The target is a NodB homology domain-containing protein from an unclassified member of the Chloroflexota.

Target sequence: MGGRLDPAVEIVQWLIDHDVHATLFPTGKAGTTTTEGRAALELAALRPDLFAIGNHSWHHPDFTTLSAAQMADQLRSSDDAIRDLIGMPTTPWFRPPYGAWTYDVRVGVGAAGWSRLVMWDVDTLDWKSTADGGPTADDIVTKVISRAQGGSIVLMHLGGWHTLEALPDLLAGLQSRGLTPVTLAEMQGT

Starting nanobody: QVQLVETGGGLVQAGGSLRLSCAASGNTFSFSLMGWYRQAPGKQRELVAAIDIFGYPSYADSVQGRFTISRDNAKNAVYLQMNSLTPEDTAVYFCNAEKRTLIITVNPEQYWGQGTQVTVSS

Every structure here is a computed model and every verdict on binding is a prediction drawn from such models, not a measurement, so whether any of these nanobodies really binds is unknown.

Take the starting nanobody as the baseline. Its Ile104, in CDR3, lies against Trp101, Arg106 and Leu117 of the target. What happens with Ile104Tyr? Predicted affinity is lower, and the baseline stays as it is. Tyr104 keeps Trp101, Leu117 and the backbone-to-backbone hydrogen bond with Leu117, but trades Arg106 for the target's Met119. Nearby, the binder's Ile103 loses Trp93 and Met187. The larger aromatic side chain probably crowds a place that suits a compact one.

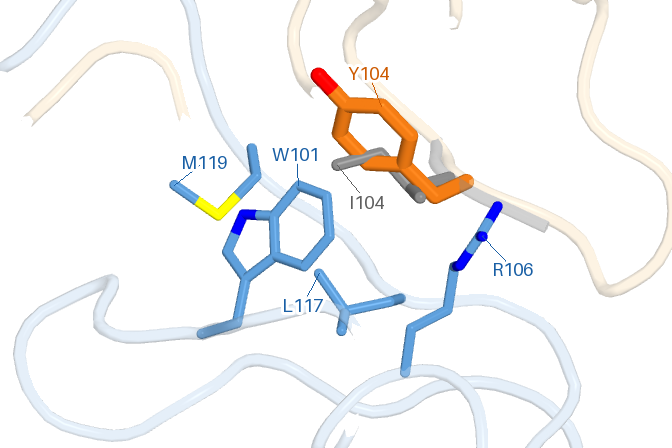
Ile104Tyr, with the old side chain in gray, the new one in orange and the target's Trp101, Arg106, Leu117 and Met119 in blue. The close-ups each come from a single predicted structure, whose polar contacts are dashed; the text counts only contacts that most of the models share.

Leu33 in CDR1 touches the target's Trp101 and Tyr103. Would Leu33Tyr, which adds a ring and a hydroxyl, help or hurt? Predicted binding is weaker, so Leu33 remains. Tyr33 still meets Trp101, and its side chain hydrogen-bonds to the backbone of the target's Tyr103, replacing leucine's greasy contact there. The new hydrogen bond evidently does not make up for the change in the model, perhaps because a smaller, wholly nonpolar side chain fits better.

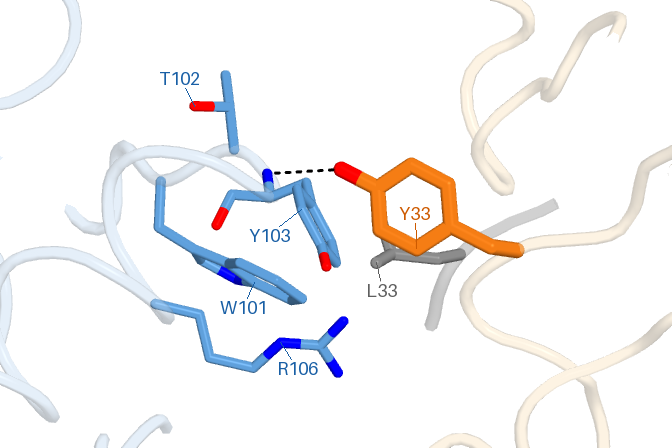
Leu33Tyr beside the target's Trp101, Thr102, Tyr103 and Arg106.

Two CDR2 residues lie at the edge of the contact: Tyr56 grazes the target's Ala100, Trp101 and Thr102, while Ser58 grazes Thr102, Tyr103 and Asp104. How does Tyr56Asn/Ser58Gly fare? It is disfavored by the calculation, and both original residues stay. Asn56 keeps only a faint touch on Thr102, and Gly58 has no lasting contact. Smaller side chains offer less surface, which may explain the drop, though the pair cannot show which replacement matters more.

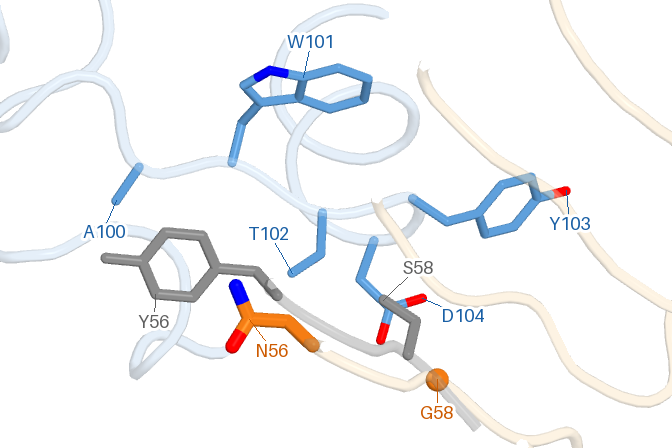
Tyr56Asn/Ser58Gly near the target's Ala100, Trp101, Thr102, Tyr103 and Asp104.

Val106, late in CDR3, only brushes the target's Arg106. What does Val106Pro do? Predicted affinity is higher, and the proline is carried forward into the baseline. Pro106 leaves Arg106 and rests against the target's Ser115. That firmer contact may contribute, but it is a small change and not a full explanation.

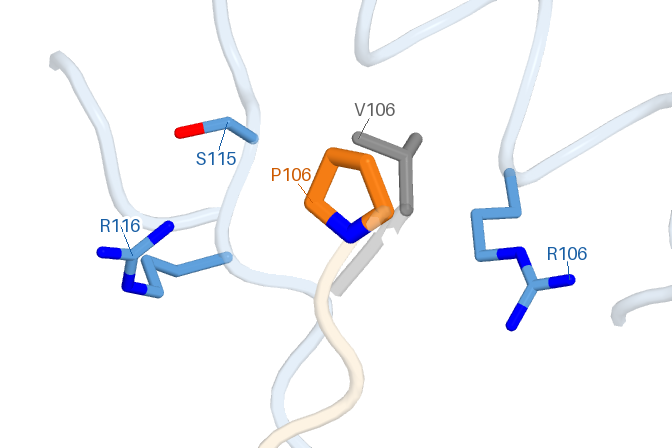
Val106Pro with the target's Arg106, Ser115 and Arg116.

Leu102 in CDR3 sits among the target's Trp120, Asp121, Ser152 and Ile153, with a backbone-to-backbone hydrogen bond to Met119. Thr105 lies against Arg116, and its backbone hydrogen-bonds to Arg106. Can this stretch accept Leu102Asn/Thr105Asp? Predicted binding is much weaker, and the baseline is unchanged. The model cannot place the new residues dependably, so their contacts cannot be read. One likely problem is polar asparagine replacing a greasy leucine, but the two effects are not separated.

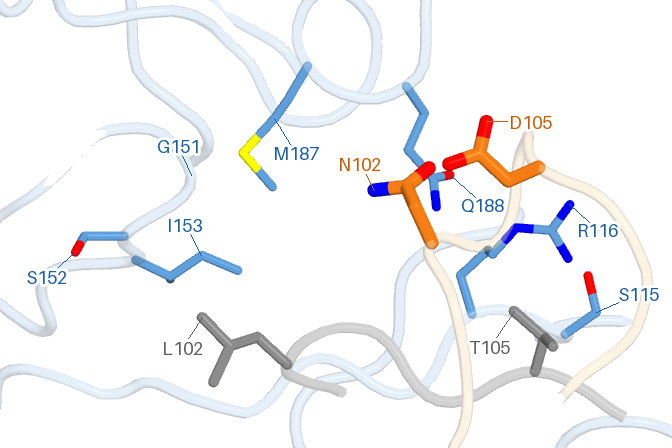
Leu102Asn/Thr105Asp, laid onto the earlier design's pose, with the target's Ser115, Arg116, Gly151, Ser152, Ile153, Met187 and Gln188.

Asp52 in CDR2 lies against the target's Trp101, and Ile103 in CDR3 reaches Trp93, Arg116, Ile153, Met187 and Gln188. What follows from Asp52Val/Ile103Leu? The candidate is strongly favored by the calculation, and both replacements join the baseline. Val52 keeps Trp101 and adds Thr102. Leu103 keeps Trp93, Ile153 and Met187, gains Val118, and gives up Arg116 and Gln188. An uncharged, greasy side chain plausibly suits the face of a tryptophan better than an acid does, but this pair alone cannot assign the credit.

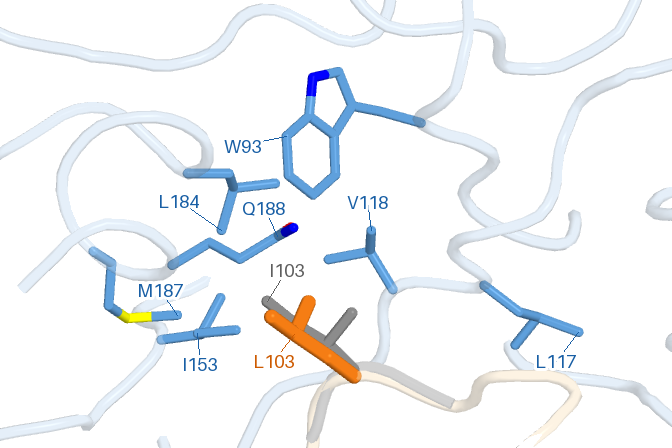
Ile103Leu from this pair, with the target's Trp93, Leu117, Val118, Ile153, Leu184, Met187 and Gln188.

Now Leu102 and the new Leu103 sit side by side. What if both turn polar, as Leu102Asp/Leu103Gln? Predicted affinity falls sharply, and the leucines stay. Asp102 merely skims Ile153, and Gln103 has only light touches on Arg106, Arg116 and Leu117 of the target. The binder's Ser32 and Ile104 also lose Trp101, and Ile104 loses Arg106; Ala50 gains the target's Tyr103. Polar groups are probably poor substitutes in this largely greasy setting, though the shares of the two are unknown.

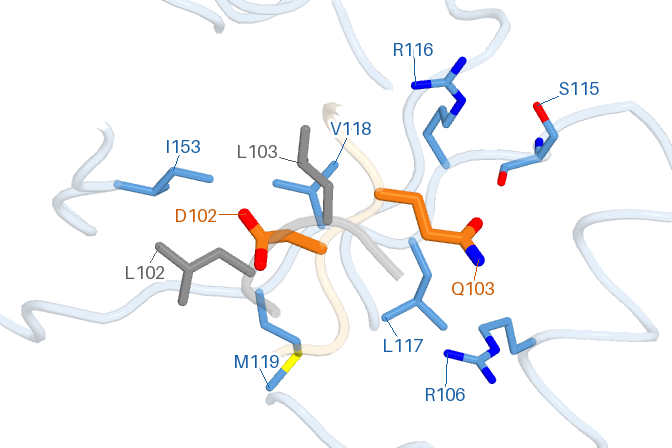
Leu102Asp/Leu103Gln among the target's Arg106, Ser115, Arg116, Leu117, Val118, Met119 and Ile153.

Glu98 in CDR3 forms a salt bridge with the target's Arg106, while Leu102 holds the contacts already described. Does Glu98Trp/Leu102Tyr offer a workable aromatic alternative? It is heavily disfavored by the calculation, and the baseline holds. Neither new side chain has a reliable modelled position. Tryptophan carries no charge and so cannot replace the salt bridge, which may be part of the loss; the tyrosine's share stays open.

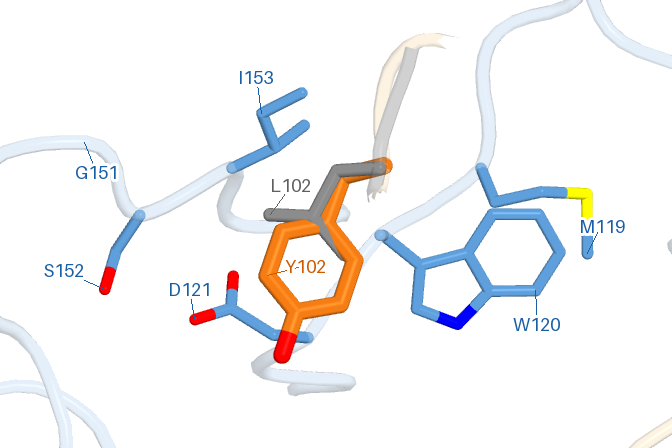
Leu102Tyr from this pair, with the target's Met119, Trp120, Asp121, Gly151, Ser152 and Ile153.

Consider next a return to the starting residues at two CDR3 positions, Leu103Ile/Pro106Val, while Val52 stays. Where does that leave the prediction? Predicted binding is about the same, and the baseline is kept. Ile103 touches Trp93, Arg116 and Ile153, losing Val118 and Met187; Val106 drops Ser115 and again grazes Arg106. Since this candidate differs from the start only by Asp52Val, the earlier large gain seems to rest mainly on that replacement.

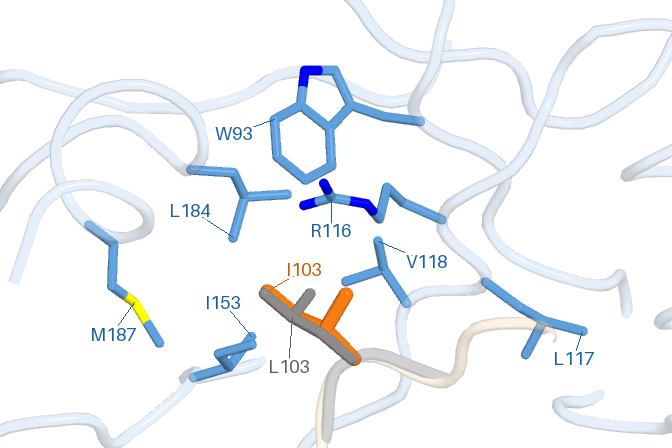
Leu103Ile from this pair, with the target's Trp93, Arg116, Leu117, Val118, Ile153, Leu184 and Met187.

What if two neighboring greasy residues of CDR3 change together, as Leu103Tyr/Ile104Met? Predicted affinity is far lower, so both stay as they were. The binder's Tyr103 retains Trp93, Val118 and Met187 but loses Ile153. Met104 keeps all of isoleucine's contacts. Elsewhere, Thr105's backbone loses its hydrogen bond to Arg106, while Ala50 gains the target's Tyr103 and Ser58 gains a hydrogen bond to Asp104. Tyrosine's extra size and polarity may be unwelcome, but methionine's part is not isolated.

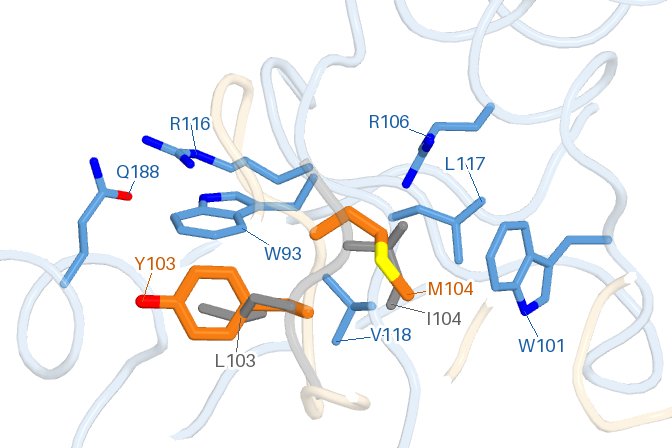
Leu103Tyr/Ile104Met near the target's Trp93, Trp101, Arg106, Arg116, Leu117, Val118 and Gln188.

Pro106 rests against the target's Ser115. How much does the model depend on it if the replacement is Pro106Ala? Predicted binding is essentially unchanged, and proline remains in the baseline. Ala106 loses Ser115 and only skims Arg106. The Ser115 contact therefore appears dispensable in this setting.

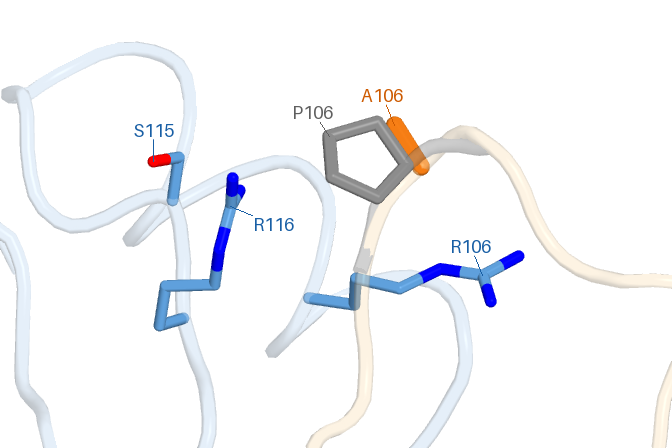
Pro106Ala with the target's Arg106, Ser115 and Arg116.

Does a purely nonpolar ring do any better than tyrosine at position 104? The candidate is Ile104Phe. Predicted binding is much weaker, and Ile104 stays. Phe104 keeps every contact of isoleucine and even adds a backbone hydrogen bond to Arg116. Around it, though, Leu102 loses Ser152, and Leu103 loses Ile153 and Met187 while gaining Arg116; Ala50 gains the target's Tyr103. The ring's bulk may disturb its neighbors, a reading that also fits tyrosine here.

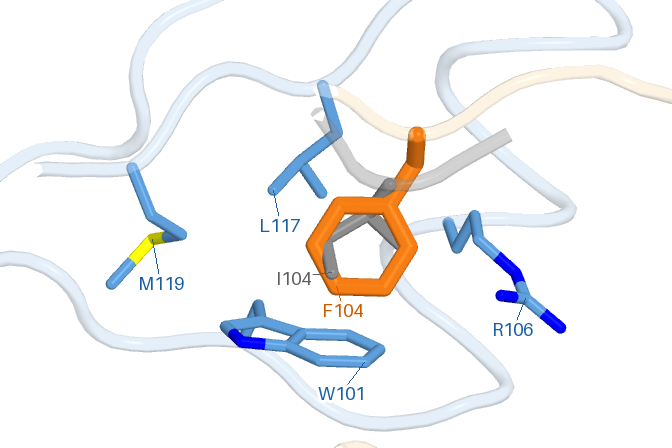
Ile104Phe with the target's Trp101, Arg106, Leu117 and Met119.

Ser32 in CDR1 touches the target's Trp101. What comes of Ser32Lys/Leu102Ile? Predicted affinity is far lower, and neither replacement is kept. Lys32 still meets Trp101 but brings a positive charge close to Arg106, a plausible source of repulsion. Ile102 preserves all of leucine's contacts. Elsewhere, Leu33 loses Trp101, Leu103 loses Met187 and Thr105's backbone loses Arg106, while Ser58 gains a hydrogen bond to Asp104. The pair leaves the blame undivided.

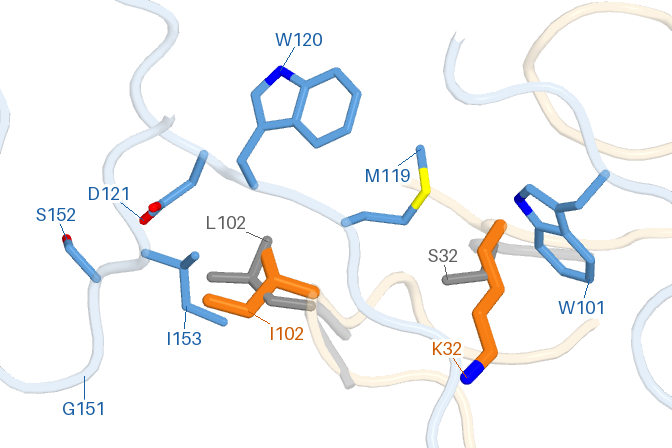
Ser32Lys/Leu102Ile among the target's Trp101, Met119, Trp120, Asp121, Gly151, Ser152 and Ile153.

In CDR2, Val52 meets the target's Trp101 and Thr102, and Phe54 meets Met119. Would larger or more polar aromatics serve, as Val52Trp/Phe54Tyr? The calculation strongly disfavors them, and the baseline stands. Trp52 exchanges Thr102 for Ala100, and Tyr54 has no lasting contact. Ile104 gains Met119 and Ser58 hydrogen-bonds to Asp104, but Thr105's backbone loses Arg106. Tryptophan may simply be too large beside Trp101, although tyrosine's role cannot be separated.

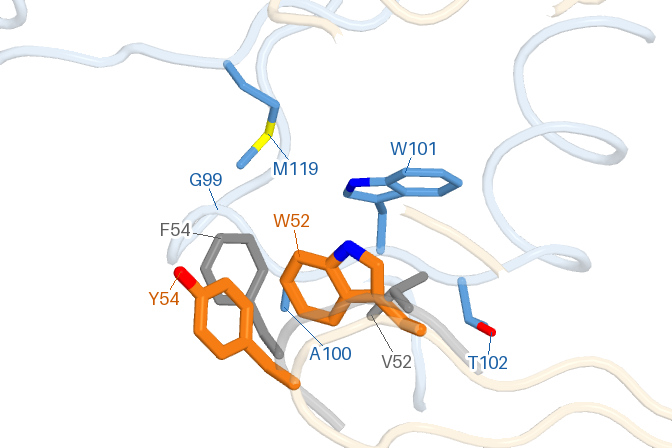
Val52Trp/Phe54Tyr near the target's Gly99, Ala100, Trp101, Thr102 and Met119.

With Val52 and Pro106 both in place, does it matter whether position 103 holds leucine or isoleucine? Leu103Ile is the test. Predicted affinity is about the same, and leucine is retained. Ile103 keeps Ile153 and Met187, and swaps Trp93 and Val118 for Arg116 and Gln188. Both are greasy and equal in size, which may be why they are interchangeable here. This again points to Asp52Val as the main source of the earlier gain.

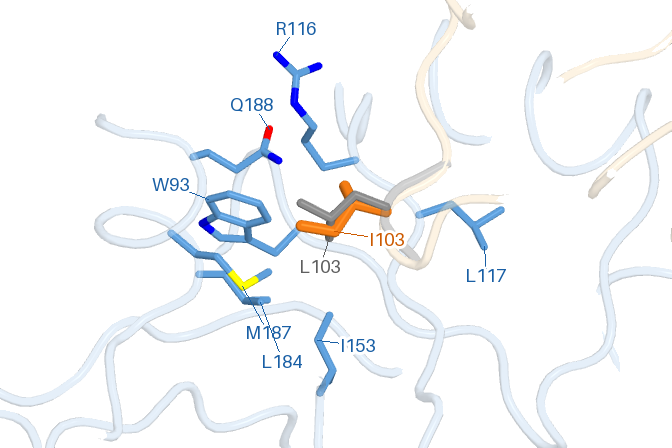
Leu103Ile with the target's Trp93, Arg116, Leu117, Ile153, Leu184, Met187 and Gln188.

Finally, how much does the side chain of Ser32 contribute? Ser32Gly removes it. Predicted binding hardly moves, and the baseline is kept. Gly32 only skims Trp101, so the serine's contact there seems to count for little.

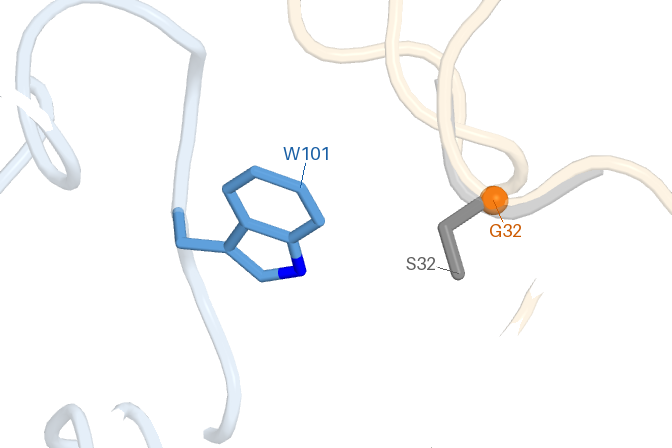
Ser32Gly beside the target's Trp101.

Which design, then, stands as the overall best? It is the starting nanobody with Asp52Val, Ile103Leu and Val106Pro, and its predicted affinity is far higher than the start's.

Final nanobody: QVQLVETGGGLVQAGGSLRLSCAASGNTFSFSLMGWYRQAPGKQRELVAAIVIFGYPSYADSVQGRFTISRDNAKNAVYLQMNSLTPEDTAVYFCNAEKRTLLITPNPEQYWGQGTQVTVSS

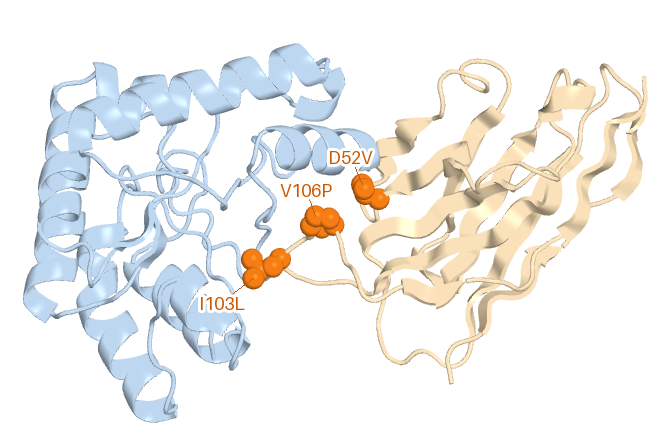
The whole final complex, with the target in pale blue, the binder in pale orange and the side chains that differ from the start as orange spheres.

What does this target want from a binder? The predictions favor a compact, greasy surface around the target's Trp101: valine rather than aspartate at binder position 52, leucine rather than tyrosine at 33, and isoleucine rather than tyrosine or phenylalanine at 104. At 103, leucine and isoleucine serve equally; glutamine and tyrosine appear only in pairs that fare far worse. Leu102 is best kept, since every candidate that alters it is predicted to be much weaker, though always alongside a second replacement. Keeping Glu98 opposite the target's Arg106 also looks prudent, as does avoiding added positive charge near that arginine, but both lessons come from pairs. The same caution covers keeping Phe54, Tyr56, Ser58 and Thr105. Positions 32 and 106 are more forgiving: glycine is tolerated at the first and alanine at the second. Above all, a new contact or hydrogen bond is no guarantee of a better prediction if the side chain that brings it suits its surroundings poorly.